Q: The target is translation initiation factor 6 from a Thermoplasmata archaeon, and the starting design is a 64-residue minibinder. How does it sit?

Target: MPVGRALFGGSPYLGVHLRATDSAAILPPSTPAALQHEVERLLGVRAHRTTVCDSELVGPLLAMNSNGAVVGDTIDVVERAVLERIVPVVVIRARQNALGNNLLANDHGALAHPELSDVAIGKIAEALGVPVHRGTLGGLGTVGMAGLATNRGVVVHPKATEHEVAFAGEVLGVPVHRSTANFGVPVVGACAIANSRAFITGRPTTPVEISHLQEGLAIFD

Starting design: MKIAEELFERLKKAYGIENNEDMKDLARYLLFWKYAKIMEELGDTEEGYEKLEKEGRKIMSLFQ

Predicted complex (target, then binder):
């Protein structure tokens, strides 16, 4: 079953603590060994332990796809070295410096917070190797929390408009569905991590929400 | 709990997240989650409250 439910130290917000792609998972140093093993088993990737910008909240601070990683300018040399073993790392100076919150990316494209500058957008596109377009999901510029993207599908905030859904699908190159997780939480990117093989969502996520996530992420038995 | 609530209210205003209900609820949860972890590690101490302030500011800055 390519679906897991978990807590990170009592927290159901797995997408806040963790980040994953088809190539790797990035976990904070305090991640329980059992959770690391579950991530590696379900997502079929090796996990790497680091903080990002002196924080264990990896998801909000790291945007990553198979081509590169994007982080803020307070990244230190040890953190960067861990990430560089996986993909090239590009440092972005932006007022909207929570790059994981402010980008929703896969290997086809990325949505970006509307307030990111053209210079930042250009650097992000080079780093991730994909086109980057400004947009919102459910009216939120924090698209990395309002959505959850893989190379097979995207799930977005239930209040995303038809325009937002259509544009996200155009940019990310995969089908888009609306859902919640964690028993009605609309910022699905905060609730779960996913790649093309599996997803792991917070333990409060209901069977109906799991069915919606499976459909939206194209993850079937 | 009361100290974490007072900190959240002060920082919510300082970082301007009052009008973003979905992110405000997430930020509040994370602050209280961090408070619980700090109390487990350091207890009801001056060091613990200083760490909570520092970590609280990091959390709230993610949601501006």
């Amino acid at each position: 079953m390519p679906v897991g439910r978990a807590l990170f130290g009592g927290s159901p917000y797995l997408g806040v603590h963790l980040r994953a792609t088809d190539s790797a998972a990035i976990l904070p140093p305090s991640t329980p060994a059992a959770l690391q093993h579950e991530v590696e088993r379900l997502l079929g990737v090796r996990a790497h332990r680091t903080t990002v910008c002196d924080s264990e909240l990896v998801g909000p601070l790291l945007a990553m796809n198979s081509n590169g990683a994007v982080v803020g300018d307070t990244i230190d040399v040890v953190e960067r070295a861990v990430l560089e073993r996986i993909v090239p790392v590009v440092v972005i100076r932006a007022r909207q410096n929570a790059l994981g919150n402010n980008l929703l990316a896969n290997d086809h494209g990325a949505l970006a917070h509307p307030e990111l500058s053209d210079v930042a957008i250009g650097k992000i596109a080079e780093a991730l190797g994909v086109p980057v377009h400004r947009g919102t999901l459910g009216g939120l510029g924090t698209v990395g929390m309002a959505g959850l993207a893989t190379n097979r599908g995207v799930v977005v905030h239930p209040k995303a408009t038809e325009h937002e859904v259509a544009f996200a699908g155009e940019v990310l190159g995969v089908p888009v569905h609306r859902s919640t997780a964690n028993f009605g939480v609309p910022v699905v990117g905060a609730c779960a991590i996913a790649n093309s093989r599996a997803f792991i969502t917070g333990r409060p996520t209901t069977p109906v929400e799991i069915s919606h996530l499976q459909e939206g992420l194209a993850i079937f038995d | 709990m009361k100290i974490a609530e007072e900190l959240f209210e002060r920082l919510k205003k300082a970082y301007g997240i009052e009008n973003n209900e979905d992110m405000k609820d997430l930020a509040r949860y994370l602050l209280f989650w961090k408070y619980a972890k700090i109390m487990e590690e350091l207890g009801d101490t001056e060091e613990g409250y200083e760490k909570l302030e520092k970590e609280g500011r990091k959390i709230m800055s993610l949601f501006q």

A: The structures here are predictions, and every outcome is computed from them rather than measured. The binder uses its second and third helices. On helix 2, Leu26, Tyr29, Leu30, Trp33 and Lys37 cover the target's stretch from Phe8 to His17, while Asp22 and Met23 reach target His157 and Met145, respectively. On helix 3, Lys58 pairs with target Asp54, and Leu62 rests in a nonpolar patch around target Leu57.

Q: What does D22E/L26R do? Asp22 hydrogen-bonds to target His157 and touches Pro186; Leu26 lies against target Tyr13 and Val16.

A: It is predicted to destabilize the complex greatly, and no reliable pose emerges. Arginine probably suits that nonpolar surface poorly, though the longer acid may contribute. The starting design remains the baseline.

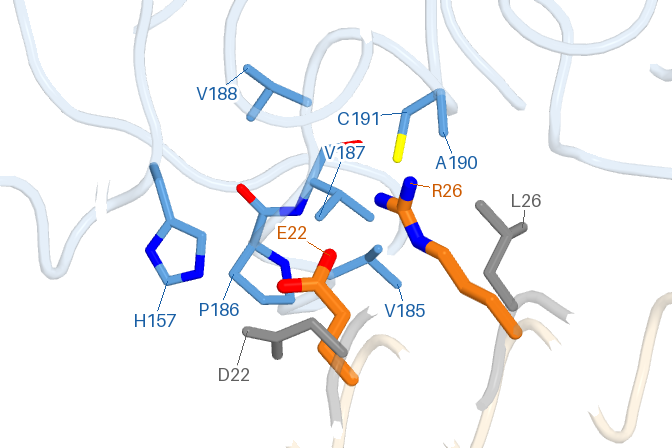
D22E/L26R overlaid on the baseline pose, with old side chains gray, new ones orange, and target residues, including His157, Pro186 and Ala190, blue. The close-ups each come from a single predicted structure, whose polar contacts are dashed; the text counts only contacts that most of the models share.

Q: And Y29L/W33F? Tyr29 covers target Ser11 through Tyr13, and Trp33 meets target Phe8, Ser11 and His17. They hydrogen-bond to the backbones of Gly10 and Gly9, respectively.

A: The prediction is a less stable complex. Leu29 keeps only Tyr13, and Phe33 only Ser11. Neither side chain can donate a hydrogen bond, and the smaller pair probably covers this loop less well.

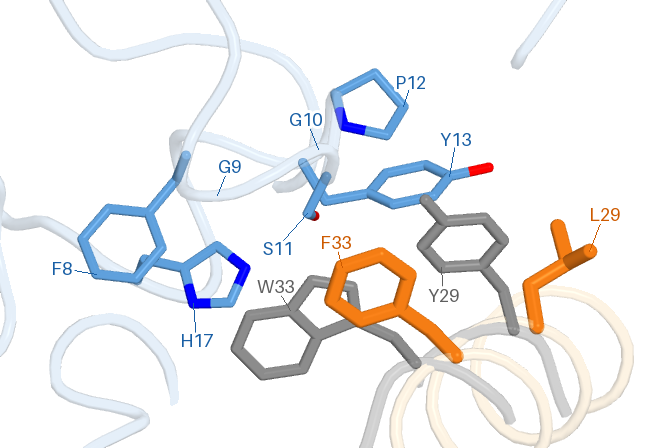
Y29L/W33F beside the target's Phe8 to Tyr13 loop and His17.

Q: What about A14E/L62I? Ala14, on helix 1, has no steady partner. Leu62 touches target Leu57, Pro60, Leu61 and Ala98, and its backbone bonds to Asn101.

A: This variant is predicted to stabilize the complex greatly and becomes the baseline. Ile62 keeps the same partners, and Glu14 has no steady ones. Binder Ile59 gains target Leu57, while Asp22 leaves Pro186. Isoleucine's branching may fit the patch better, but the contacts don't explain so large a gain or show which change causes it.

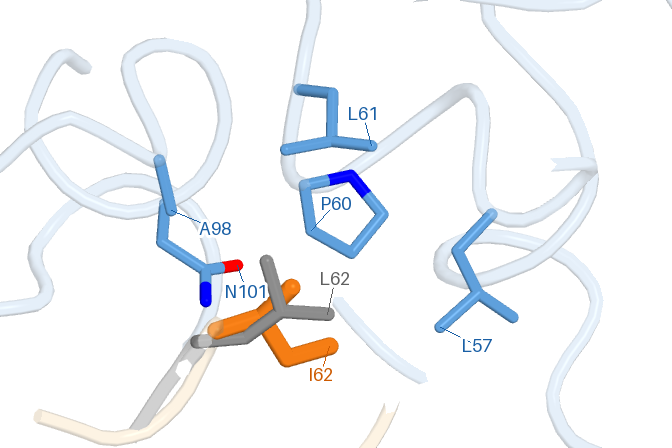
L62I among target Leu57, Pro60, Leu61, Ala98 and Asn101.

Q: How does Y29H/I62F fare, replacing the tyrosine bonded to target Gly10 and the isoleucine in that patch?

A: It is expected to destabilize the complex. His29 keeps target Pro12 and Tyr13 but loses Gly10 and Ser11. Phe62 loses target Pro60, and binder Ile59 leaves Leu57. The phenyl ring may be too bulky, though its effect isn't isolated.

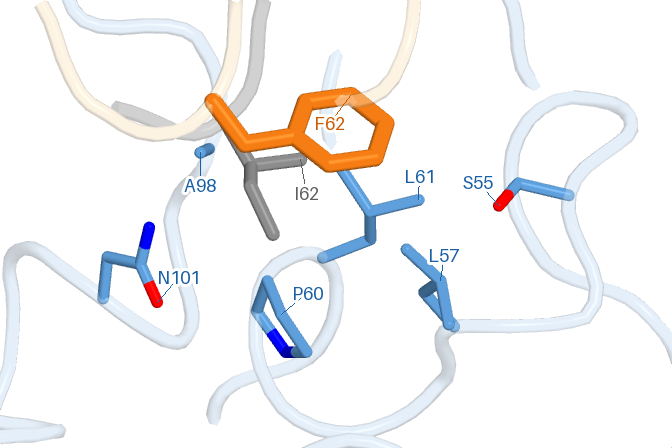
I62F with target Leu57, Pro60, Leu61 and Ala98.

Q: And W33Y/Q64L? Trp33 spans target Phe8 and His17, while the terminal Gln64 has no steady contact.

A: Predicted stability falls. Tyr33 hydrogen-bonds to the backbones of target Phe8 and Gly9 but loses His17, and Leu64 only grazes the target. The extra hydrogen bond may not make up for tryptophan's broad ring.

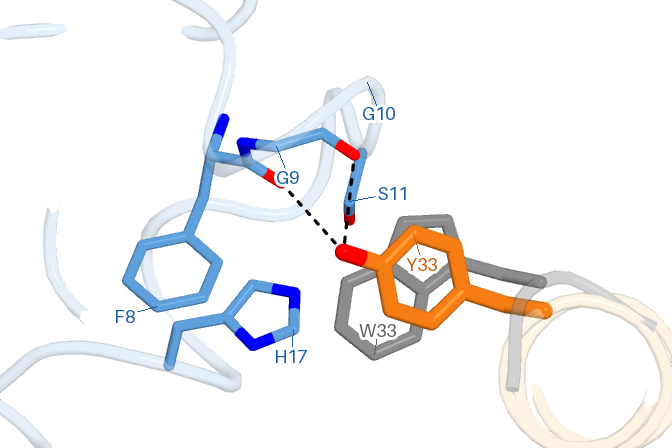
W33Y near target Phe8, Gly9, Ser11 and His17.

Q: What happens with D22L/K58Y? Asp22 bonds to target His157 and touches Leu140; Lys58 forms a salt bridge and a hydrogen bond with target Asp54.

A: Strong destabilization is predicted, and the binder shifts. Leu22 meets target Val185 and Pro186, while Tyr58 meets target Ser55 and Leu61. Both positions lose their polar links, which may have helped set the binder's orientation.

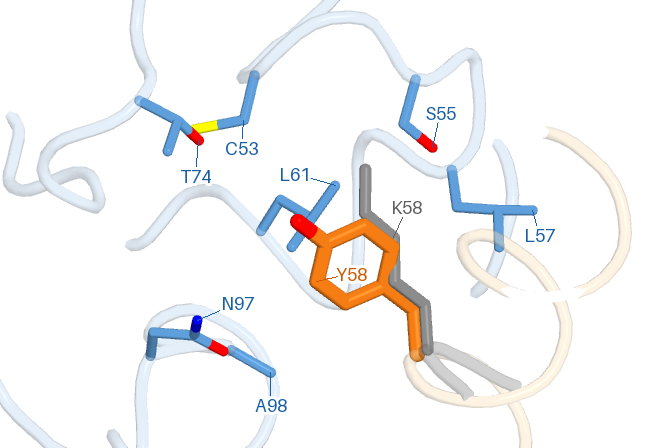
K58Y near target Ser55, Leu57 and Leu61, with the old binder overlaid on the new pose.

Q: What of Y29I/I59E? Tyr29 lies along the target's Gly10 to Tyr13 loop, and Ile59 against target Leu57.

A: The pair is predicted to destabilize the complex severely, leaving its arrangement uncertain. A charge beside Leu57 is a plausible cause, as is putting isoleucine's branched side chain in place of the ring.

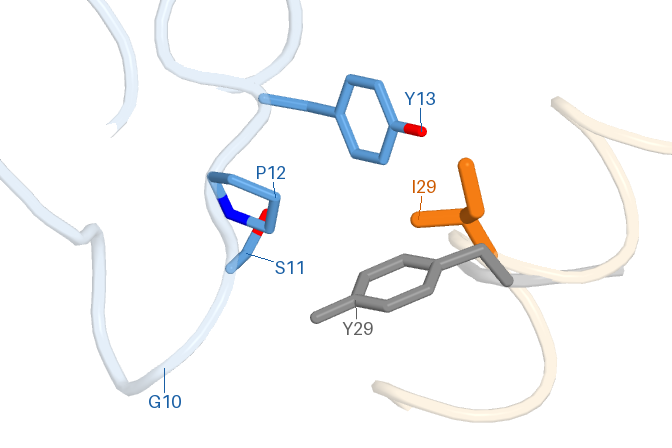
Y29I overlaid on the baseline pose beside target Gly10 to Tyr13.

Q: And Y29R/F63S, changing that same tyrosine and a phenylalanine that just brushes target Met145?

A: Predicted stability is about unchanged, so the baseline stays. Arg29 touches only target Tyr13, and Ser63 has no steady partner. Binder Leu26 gains target Ala190 and binder Leu30 gains Tyr13, perhaps offsetting losses that include the Asp54 salt bridge. Tyrosine is therefore not the only option here.

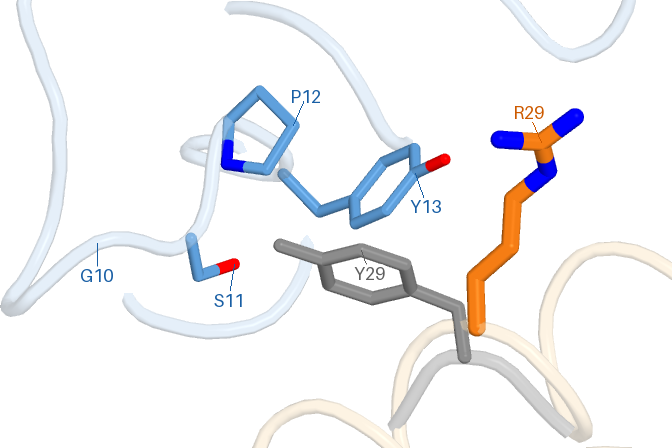
Y29R beside target Gly10, Ser11, Pro12 and Tyr13.

Q: What does M23K/G48A do? Met23 rests on target Met145 and Val187; Gly48, in helix 3, has no steady contact.

A: A large stabilization is predicted, and both changes join the baseline. Lys23 only skims target Leu140, Thr142 and Met145, and Ala48 gains no steady partner. Binder Asp22 picks up target Val187, and Ile62 loses Leu61. These contacts explain little. Alanine favors helices more than glycine and may steady helix 3, but neither change is tested alone.

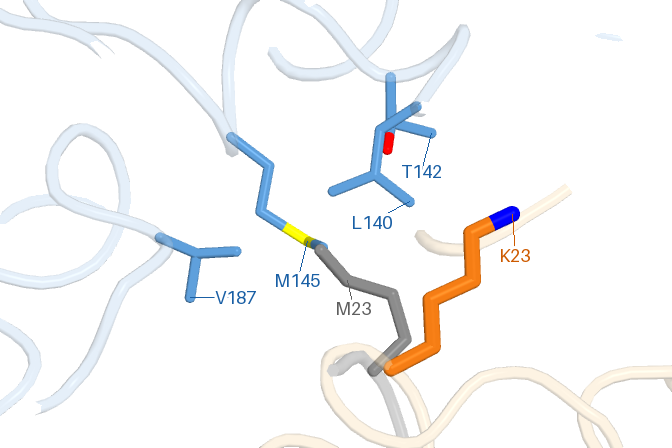
M23K near target Leu140, Thr142, Met145 and Val187.

Q: How about K23H/K58E, replacing that lightly engaged lysine and the one paired with target Asp54?

A: The complex is predicted to be about as stable, and neither change is kept. His23 hydrogen-bonds to target Thr142 and touches Met145, while Glu58 trades Asp54 for target Ser55. Either the salt bridge matters little or the histidine compensates.

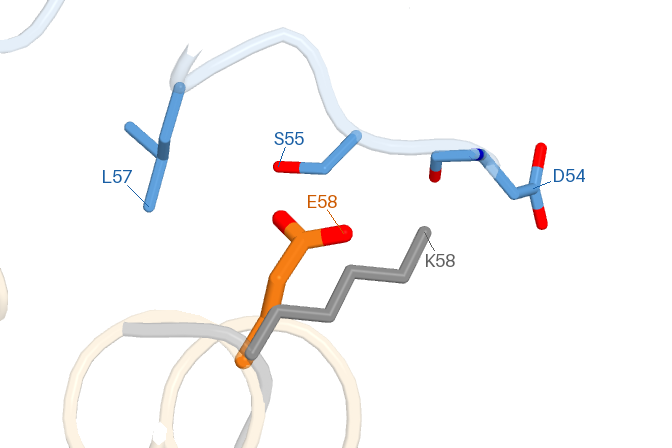
K58E with target Asp54, Ser55 and Leu57.

Q: And L30D/Q64L? Leu30 touches target Val16, and the backbone of Gln64 now bonds to target Asn102.

A: This is predicted to destabilize the complex heavily, with no dependable placement of the binder. Q64L also appears in a milder loss, so suspicion falls on aspartate, whose charge would be costly to bury against valine.

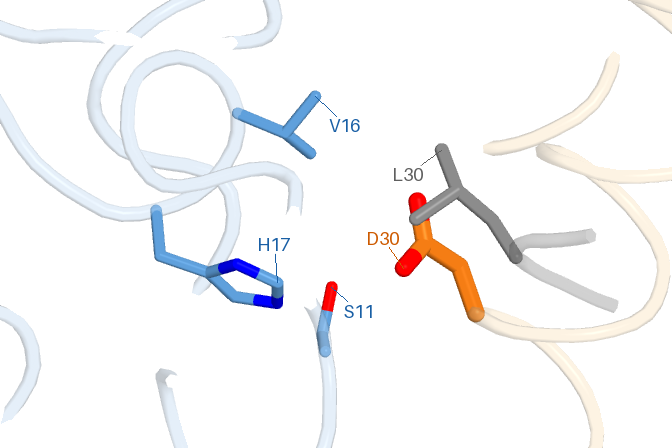
L30D near target Ser11, Val16 and His17.

Q: What about K23I/F63V? Lys23 skims the surface around target Met145, and Phe63 now sits against that methionine.

A: Modelled stability drops sharply. Both new side chains make only glancing contact, binder Leu26 loses target Val16, and the Asp54 salt bridge goes. Since serine at 63 is tolerated in an earlier variant, ring loss may not be the whole reason. Isoleucine and valine both branch near the backbone, which may disturb these helical positions.

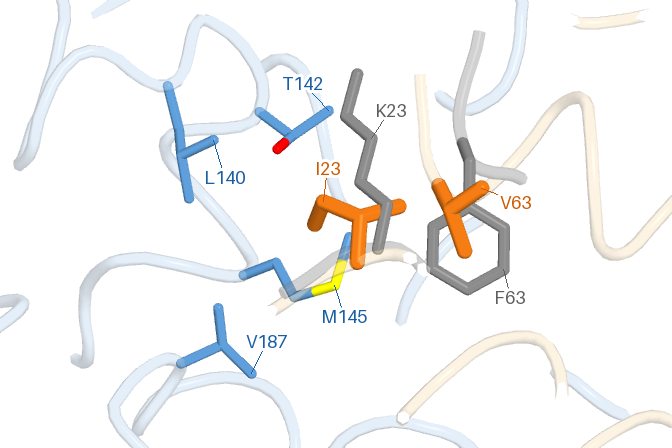
K23I/F63V with target Leu140, Thr142, Met145 and Val187.

Q: How does I59A/S61E fare? Ile59 contacts target Leu57, and Ser61 grazes target Asn97 and Ala98.

A: It is expected to destabilize the complex greatly, and the pose is unresolved. Alanine may be too short to cover Leu57, or glutamate may crowd the neighboring target loop.

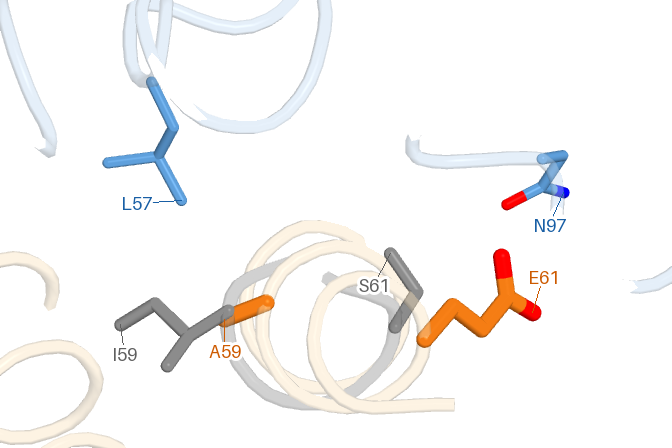
I59A/S61E beside target Leu57 and Asn97.

Q: And D22Y/K54Y? Asp22 bonds to target His157 and touches Val187; binder Lys54 has no steady partner.

A: The predicted complex is much less stable. Tyr22 lies on target Pro186 without the His157 bond, while binder Tyr54 gains a hydrogen bond to target Asp54. As with leucine at 22, losing the short acid's link to histidine may be the cost.

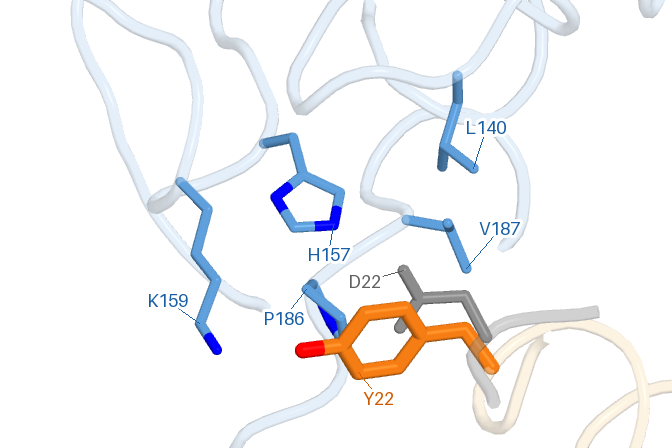
D22Y near target His157, Pro186 and Val187.

Q: What happens with L26A/I59V? Leu26 touches target Tyr13, Val16 and Met145, and Ile59 touches target Leu57.

A: Together they are predicted to destabilize the complex strongly, and no trustworthy pose results. Both side chains stay nonpolar but shrink, suggesting that filling the space matters at one or both sites.

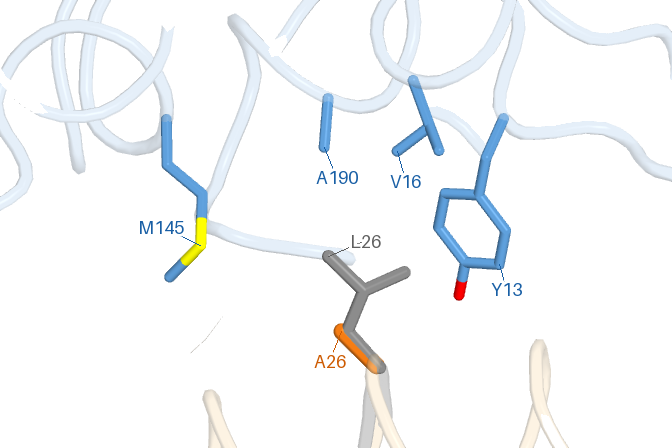
L26A overlaid on the baseline pose near target Tyr13, Val16 and Met145.

Q: And L26T/I62T, changing the same leucine and the isoleucine on target Leu57 and Pro60?

A: A large destabilization is predicted. Thr26 keeps target Tyr13 and Met145 but loses Val16. Thr62 keeps Leu57 and its backbone bond to target Asn101, trading Pro60 for Leu61. Threonine is probably too small and polar for at least one of these patches.

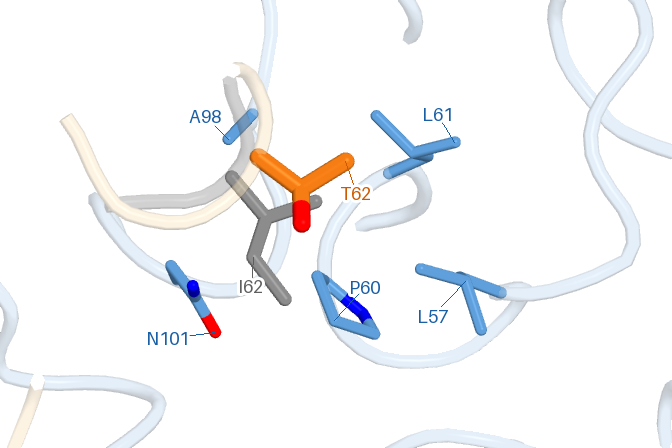
I62T among target Leu57, Pro60, Leu61 and Asn101.

Q: What does N20T/K37E do? Asn20, in a loop, brushes target Leu140; Lys37 touches target Gly9 and bonds to its backbone.

A: It is predicted to destabilize the complex greatly. Thr20 still brushes Leu140, but Glu37 has no steady contact, and binder Trp33 also loses its Gly9 bond. Glutamate cannot donate a hydrogen bond to a backbone carbonyl as lysine can, which may loosen this edge.

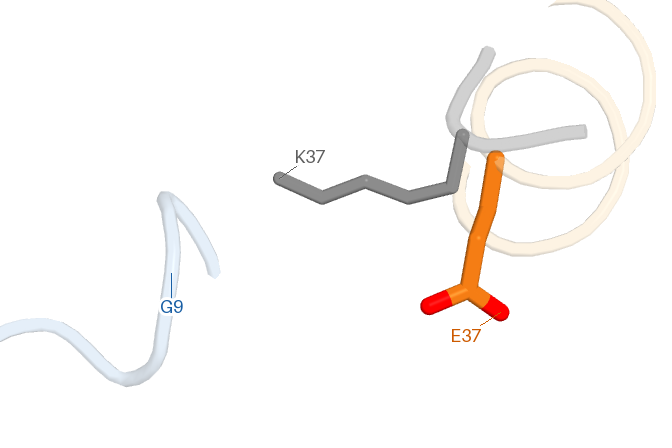
K37E beside target Gly9.

Q: Which design comes out best overall?

A: The one carrying A14E/M23K/G48A/L62I, predicted to form a far more stable complex than the starting design.

Final design: MKIAEELFERLKKEYGIENNEDKKDLARYLLFWKYAKIMEELGDTEEAYEKLEKEGRKIMSIFQ

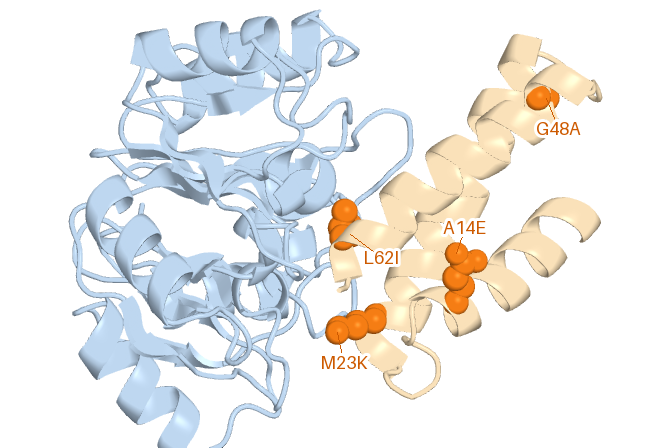
The final complex, with the target pale blue, the binder pale orange and the A14E/M23K/G48A/L62I side chains as orange spheres.

Q: What does this target want from a binder?

A: The predictions favor two well-filled nonpolar patches. On helix 2, leucines at 26 and 30 cover target Val16 and its surroundings. On helix 3, isoleucines at 59 and 62 cover target Leu57, with Phe63 nearby on target Met145. Around these, they favor a short acid at 22 for target His157, and a broad tryptophan at 33 and a lysine at 37 to donate hydrogen bonds to the target's Gly9 backbone. Alanine at 48 may help from outside the interface.

Binder positions 23, 29 and 58 allow some latitude, with histidine, arginine and glutamate tolerated, respectively. Because the changes come in pairs, each single-position preference is an inference. The predictions argue against charging or shrinking the nonpolar residues at 26, 30, 59 and 62, placing a ring at 62, replacing Asp22 or Trp33, and reversing the charge at 37.